Engineer: How does a small protein grip a surface where greasy side chains lie among histidines and acids, spread over helices and an exposed strand edge? That is the problem posed by this DUF4262 domain-containing protein from Vibrio, and we start from a 72-residue minibinder.

Target: MNTFESFLCELHDHIKPEDFLASLYGDIRRCIKSHGVFVLATPDFTYSIGHAYHDWPDIVINHPAHTTAHMIIMQLHHHWKEHGFALGRNDHVIQTKNGQKLPVFIEEIAHPEALVDEYTVQANNFYCSHPEYVKTAPRFVQVYFPDEKGMLPFEDGFNQVFAQPSLNELNNSKNEHLST

Starting binder: MERREITVRSSEGNEYRVLIEKAGEFRRFTVSSPEGELARYESYGDLFLLIINSPNFDDEVEEVYEKALALA

Co-folded model of the target and the binder:
């Protein structure tokens, strides 16, 4: 049982689930209309909802730093609005106070259906109940941000305090254990 | 459900309203500026969800939440 499912089970004794979901969906719709994206965080990761309205993938950042994740999501949203969506390295959305450009790396999530039970639960639920907010099928990318030295997680010397496990690799490990 | 609203001042001097809601182990902290809701922190024991309702969410909102949590 994932964290959100556990939360809803316990919430049910105190707040009607339909009232909770109605409030959440209202917030999602309001954010999409007002500034184009909604952001949701758990203790371990942060993700967006609403990019399927723009025919972009939603973003998952697999790290506890909620404010860093929110800033990156908002900066990428604005960058894609101006320049269009692109995968891979992007050196244009974050920088130090001194103007040094820092990279993020945008990786396609190969099997977004593997995320629906553990990671992007509320994004999937929102899109299923609000098809008018989906231009095409919902897609997701994982975005990686650098350590204090500007190094990305897959580079030699990366500071493991900033570890951002690959969701594609975590999903492959689960399938490998089940198959074995 | 128990509800109360407090005003919390950040280290930068900005004032925020925090609506605190409790029912059993459930806690909800809604942090707002005069312009509207910024974020909602919802928990049940160790379970936690952060709903970010504004592009203006930042570390100052986290500071305000932590101050409000200490008062609750």
């Amino acid at each position: 049982m994932n964290t959100f499912e556990s939360f809803l089970c316990e919430l049910h004794d105190h707040i009607k689930p339909e009232d909770f979901l109605a409030s959440l969906y209202g917030d999602i719709r309001r954010c999409i209309k007002s500034h184009g994206v909604f952001v949701l965080a758990t203790p371990d990761f942060t993700y967006s909802i609403g990019h399927a309205y723009h025919d972009w993938p939603d973003i998952v950042i697999n790290h506890p730093a909620h404010t860093t994740a929110h800033m990156i999501i908002m900066q990428l949203h604005h960058h894609w609005k101006e320049h269009g969506f692109a995968l891979g390295r992007n050196d244009h959305v974050i920088q130090t106070k001194n103007g040094q450009k820092l990279p993020v790396f945008i990786e396609e999530i190969a099997h977004p259906e593997a995320l629906v039970d553990e990671y992007t639960v509320q994004a999937n639920n929102f899109y299923c109940s609000h098809p008018e907010y989906v231009k095409t099928a919902p897609r997701f990318v994982q975005v990686y941000f650098p350590d204090e030295k500007g190094m990305l997680p897959f580079e030699d010397g990366f500071n493991q305090v900033f570890a951002q496990p690959s969701l594609n690799e975590l999903n492959n490990s689960k399938n490998e254990h089940l198959s074995t | 459900m128990e509800r109360r609203e407090i005003t919390v001042r950040s280290s930068e001097g900005n004032e925020y309203r925090v609506l605190i809601e409790k029912a059993g182990e459930f806690r909800r902290f809604t942090v707002s500026s005069p312009e509207g809701e910024l974020a909602r922190y919802e928990s049940y024991g160790d379970l936690f969800l952060l709903i970010i309702n504004s592009p203006n969410f930042d570390d100052e909102v986290e500071e305000v939440y932590e101050k409000a949590l200490a008062l609750a």

Analyst: The binder's fifth strand pairs with the target's backbone at V39 and A41, while flanking strands and loops reach the target's helices. All structures and binding effects here are computed, not measured. Each trial mutates the best binder so far, the incumbent, and is compared with it.

Engineer: The first trial combines A23G, in the second strand, with F57V, in a loop. What happens?

Analyst: Predicted affinity falls sharply, and no reliable binding pose emerges. Originally, A23 rests against target H14 and F57 against target T67 and H70. Both mutations remove nonpolar surface, but their effects cannot be separated.

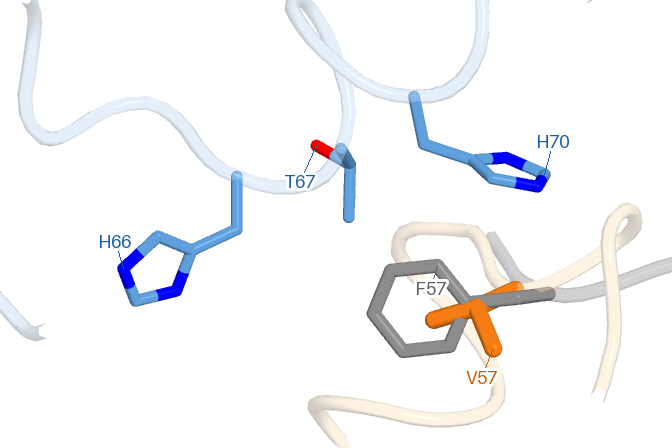
F57V, overlaid on the earlier pose near target H66, T67 and H70, with old side chains gray, new ones orange and target residues blue. Dashes in these pictures mark polar contacts in a single prediction; the text follows the consensus of the predictions, so the two can differ.

Engineer: What about D58N/D59L, where that loop enters the helix?

Analyst: Computed binding goes down. Position 58 only grazes target T67 either way. L59 still touches T67 but cannot make the aspartate's hydrogen bond, and binder F57 loses its backbone bond to target H70. A new bond from binder E62 to T67 apparently does not compensate.

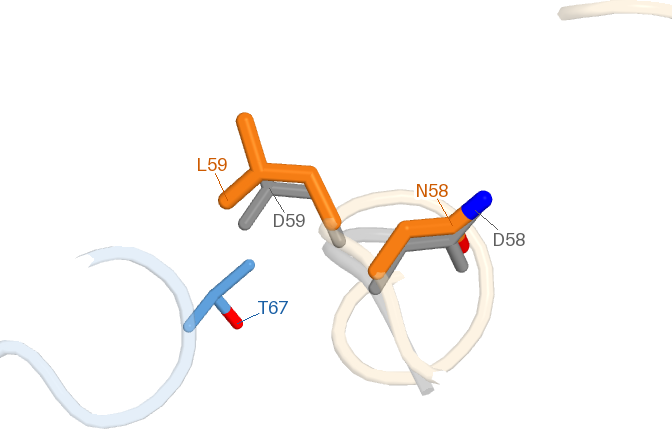
D58N/D59L beside target T67.

Engineer: And D58Y alone?

Analyst: It is expected to reduce affinity greatly, leaving no dependable pose. D58 hardly meets target T67, so contacts do not explain this. The aspartate may help shape the binder's loop.

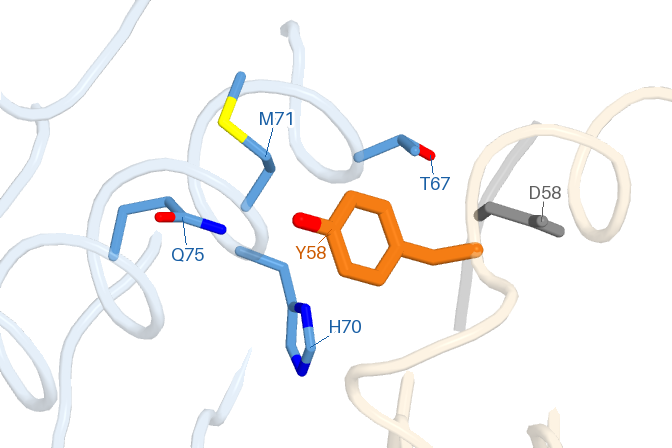
D58Y with target T67, H70, M71 and Q75.

Engineer: What does Y44F do in the loop after the fourth strand?

Analyst: Predicted affinity rises, so Y44F enters the incumbent. Either ring lies against target F7 and E10. Dropping the hydroxyl plausibly avoids burying a polar group without a partner.

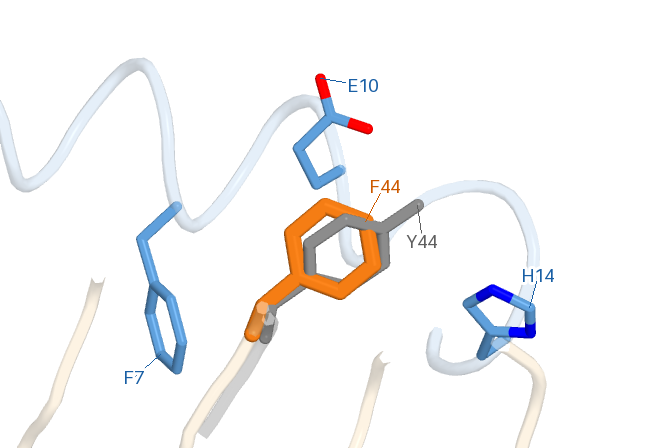
Y44F with target F7, E10 and H14.

Engineer: Next is M1V/D58I, at the N-terminus and in the loop before the helix.

Analyst: Computed binding drops steeply, with the pose left uncertain. In the incumbent, M1 contacts target I15. Replacing D58 again fits a structural role for that aspartate, though shortening M1 could contribute.

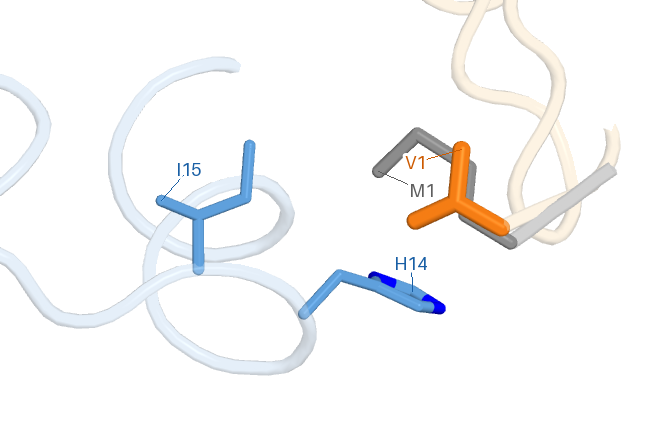
M1V near target H14 and I15.

Engineer: How does I52F/S54N fare, in and just beyond the pairing strand?

Analyst: Predicted affinity decreases substantially. I52 bonds to the backbone of target V39 and nestles against V39 and H70, whereas F52 only brushes V39. N54 loses serine's faint contact with target H35 and H70, and binder I51 leaves target L24. The strand seems to loosen, though neither mutation is isolated.

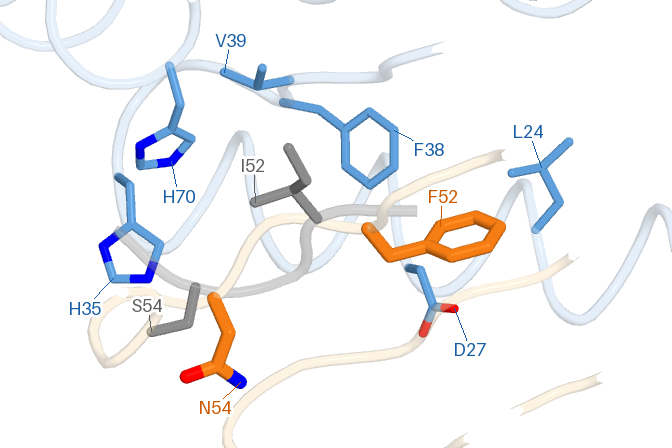
I52F/S54N with target L24, D27, H35, F38, V39 and H70.

Engineer: Then G24Q/F26Y, in a loop and the third strand?

Analyst: The pair is expected to enhance affinity, and both are carried forward. Glutamine supplies a side chain that lies against target H14, which glycine scarcely reached. Y26 keeps the ring's contacts with target L11 and I15. Better coverage of the histidine is a plausible reason, but the credit belongs to the pair.

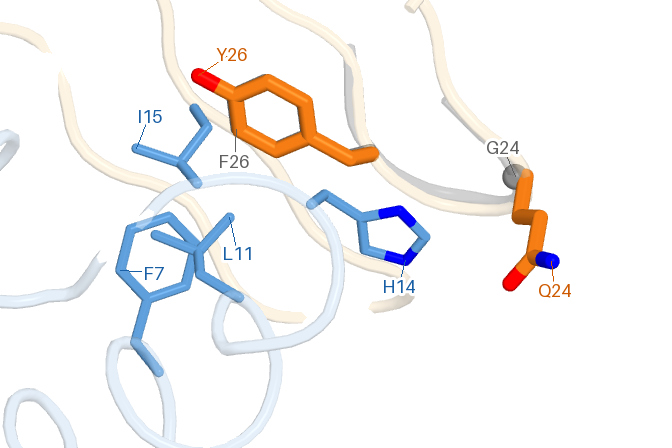
G24Q/F26Y with target F7, L11, H14 and I15.

Engineer: Suppose Y26F restores that phenylalanine, alongside R40Y in the fourth strand.

Analyst: Predicted affinity plunges, and no trustworthy pose remains. R40 forms a salt bridge with target D27 that tyrosine cannot reproduce. Earlier designs dock with F26 against target L11 and I15, so suspicion falls on R40Y, without proof.

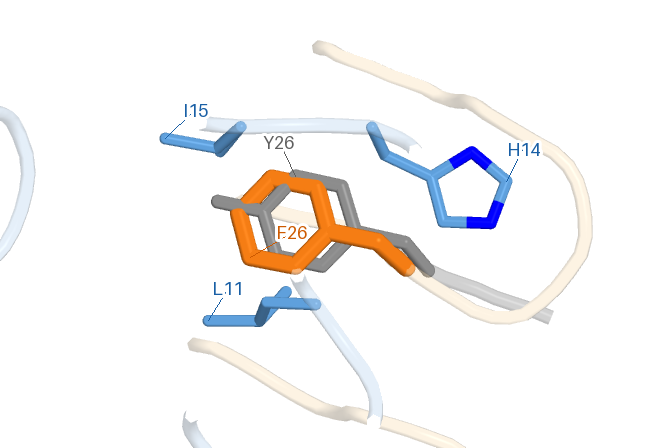
Y26F, overlaid on the earlier pose near target L11, H14 and I15.

Engineer: What about L49R in the pairing strand?

Analyst: Computed binding goes down. Arginine touches target F4 and L40 as leucine does, but the pose shifts, pulling binder M1, A23 and Q24 off target I15 and H14. A long, charged side chain probably sits poorly on this greasy patch.

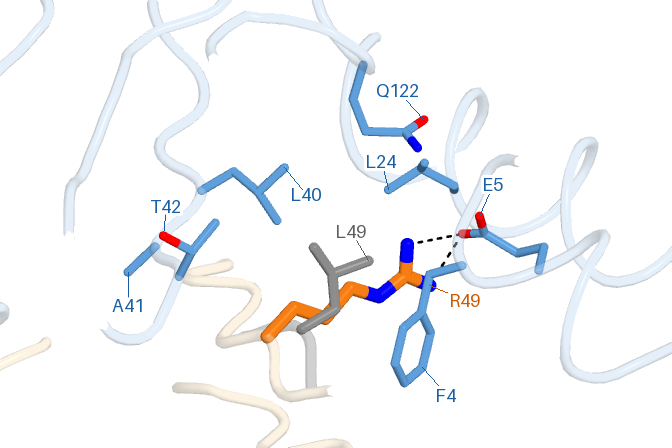
L49R with target F4, L24, L40, A41 and T42.

Engineer: And F57Y, adding a hydroxyl in the loop?

Analyst: Predicted affinity falls a long way. Y57 stays against target T67 and H70 and hydrogen-bonds to H66 and T67. However, the backbone bond to H70 disappears, as does binder D59's bond to T67, and binder M1 and Y26 leave target I15. Accommodating the hydroxyl may displace the binder, so new hydrogen bonds need not mean a net gain.

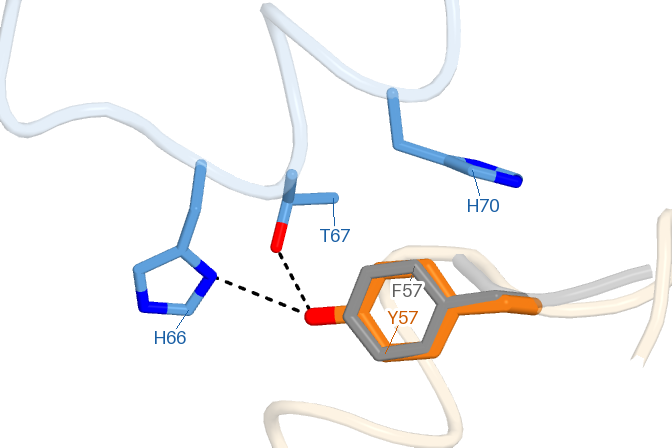
F57Y with target H66, T67 and H70.

Engineer: What comes of S43G/L47K, in the loop preceding the pairing strand?

Analyst: Predicted affinity increases, and both join the incumbent. L47 simply touches target S6 and F7, while K47 keeps F7 and hydrogen-bonds to S6, suiting a half-polar spot. Position 43 remains marginal to F7, though glycine may let the loop settle. Binder F44 gains target L11, and A23 and Y26 make new contacts with target H14, while binder L49 leaves target F4 and L40. Neither mutation can be credited alone.

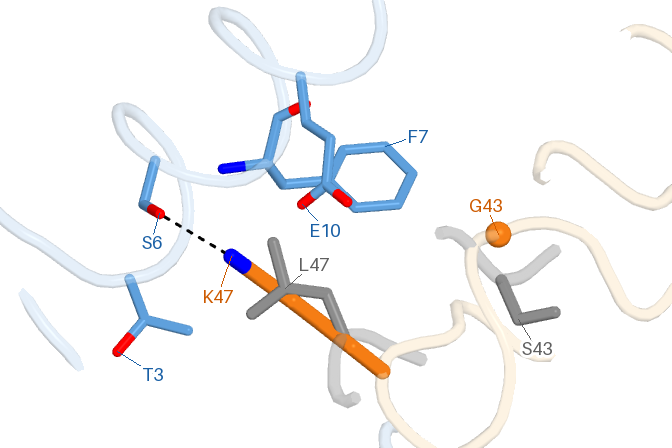
S43G/L47K with target T3, S6, F7 and E10.

Engineer: Now D46M/I52Q, in that loop and the pairing strand.

Analyst: These are expected to reduce affinity. Position 46 stays at the fringe of target P43, and Q52 retains the backbone bond to target V39 and contact with V39 and H70. The contacts leave the loss unexplained, although burying an amide could be costly.

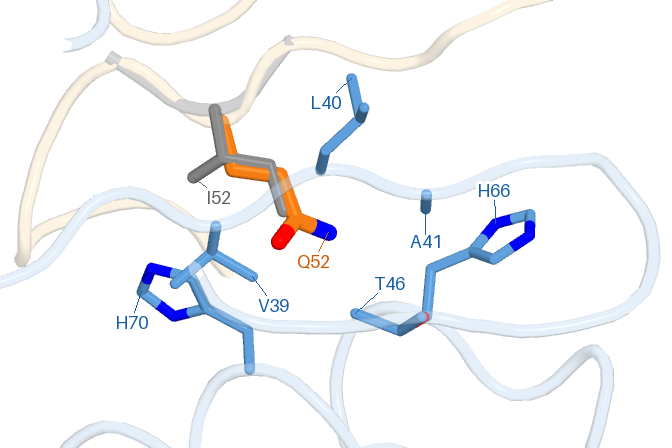
I52Q with target V39, L40, A41, H66 and H70.

Engineer: Does reversing a helix charge with E62R matter?

Analyst: Computed binding is essentially unchanged, and the incumbent stays. E62 hydrogen-bonds to target H66 and touches T67, whereas arginine merely skims T67. Those contacts appear dispensable.

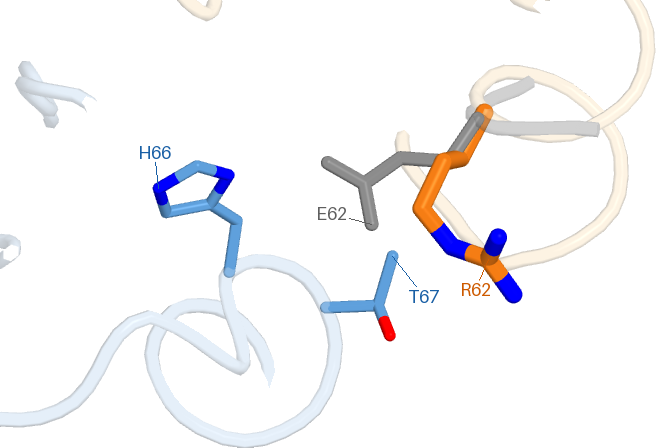
E62R with target H66 and T67.

Engineer: How about F48P/I52F, both in the pairing strand?

Analyst: Predicted affinity decreases. Here F52 keeps the backbone bond and reaches additional target residues, L40, A41 and H66. But proline largely gives up F48's contact with target P43, and binder K47 leaves target S6 and F7. Proline may distort the strand, or the larger ring may crowd it.

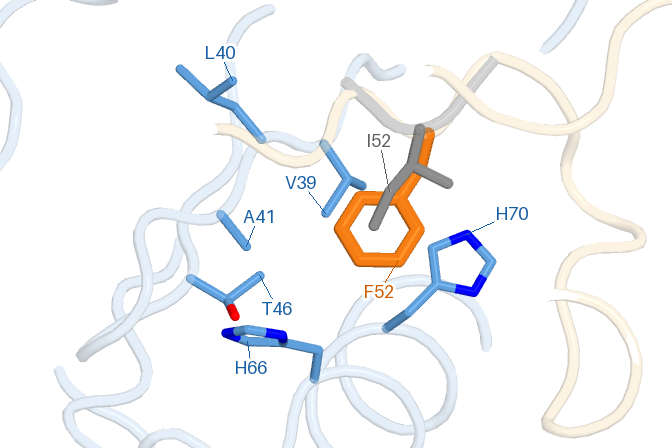
I52F with target V39, L40, A41, H66 and H70.

Engineer: And E42G/D46F, in the fourth strand and the following loop?

Analyst: Computed binding declines. Glycine gives up E42's contact with target F20 and may destabilize the strand, while F46 gets no real purchase on target P43. Losing D46 could also matter, as in the trial with D46M.

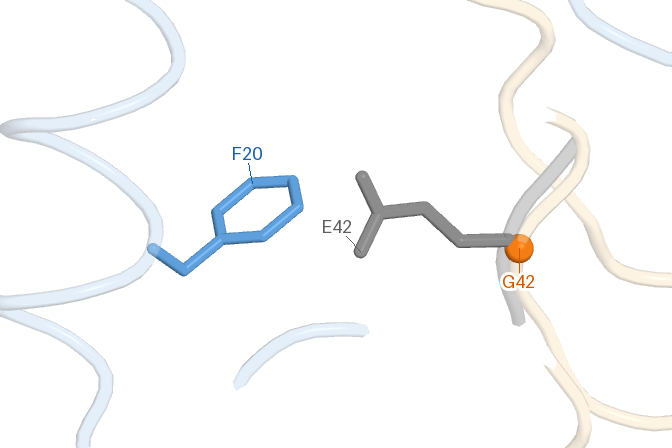
E42G beside target F20.

Engineer: What does F48Y do in the pairing strand?

Analyst: Predicted affinity holds about level, so F48 stays. Tyrosine keeps target P43 and adds H66, while binder D59 trades its bond to target T67 for a salt bridge with target K97. The changes may offset each other.

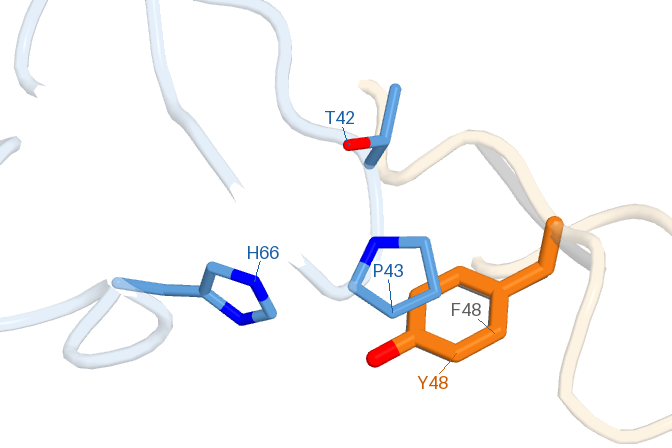
F48Y with target T42, P43 and H66.

Engineer: And I51L, further along?

Analyst: Computed binding barely moves, and I51 is retained. Leucine keeps target L24 and F38 and exchanges D27 for L40. This hydrophobic patch seems to accept either shape.

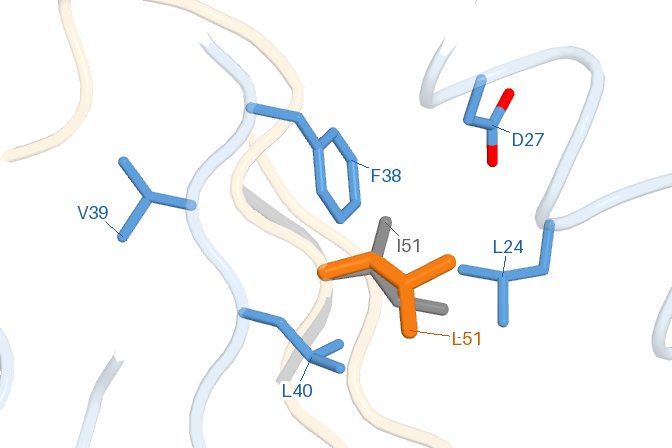
I51L with target L24, D27, F38, V39 and L40.

Engineer: What about I52L/E62R, in the pairing strand and the helix?

Analyst: Predicted affinity falls markedly. R62 again barely reaches target T67, and L52 preserves isoleucine's contacts with target V39 and H70. Yet binder F57 loses its backbone bond to H70, and binder K47 leaves target F7. Since E62R alone is neutral, I52L or the combination is implicated. Isoleucine's branching near the backbone may suit this strand better.

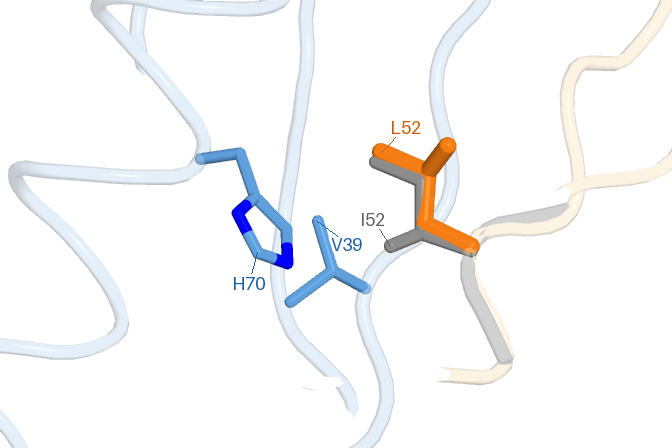
I52L with target V39 and H70.

Engineer: Which design is best overall?

Analyst: The one carrying G24Q/F26Y/S43G/Y44F/L47K. Its predicted affinity is far above the starting binder's, and its interface is modelled with confidence.

Final binder: MERREITVRSSEGNEYRVLIEKAQEYRRFTVSSPEGELARYEGFGDKFLLIINSPNFDDEVEEVYEKALALA

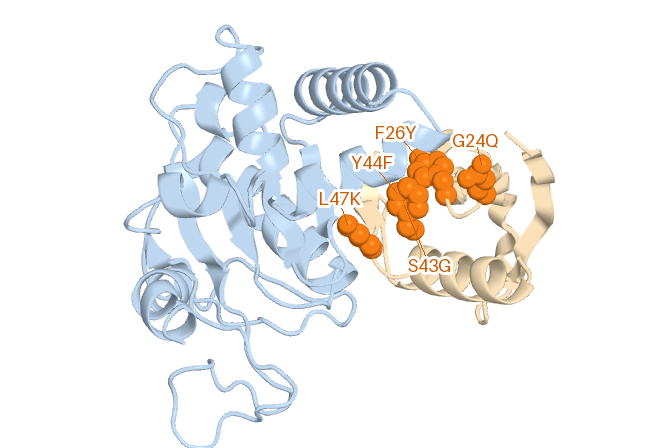
The final complex, with the target pale blue, the binder pale orange and side chains that differ from the start as orange spheres.

Engineer: So what does this target want from a binder?

Analyst: The predictions favor a hydrophobic strand whose L50 and I52 pair with the target's backbone at A41 and V39. Position 48 takes phenylalanine or tyrosine, and 51 isoleucine or leucine. Every variant replacing I52 fares worse, though always with a second mutation.

On one flank, they favor binder F44, Y26 and Q24 covering the target helix around F7, L11 and H14, with G43 and K47 in the nearby loop. On the other, they favor F57 against target H70, with D58 retained and D59 bonding to target T67. They also support keeping binder R40 opposite target D27, while binder position 62 tolerates a charge reversal.

The predictions argue against a hydroxyl on the rings at binder positions 44 and 57, arginine at 49 and bulky replacements at 58. More tentatively, they disfavor glycine or proline in the contacting strands and greasy residues at 46.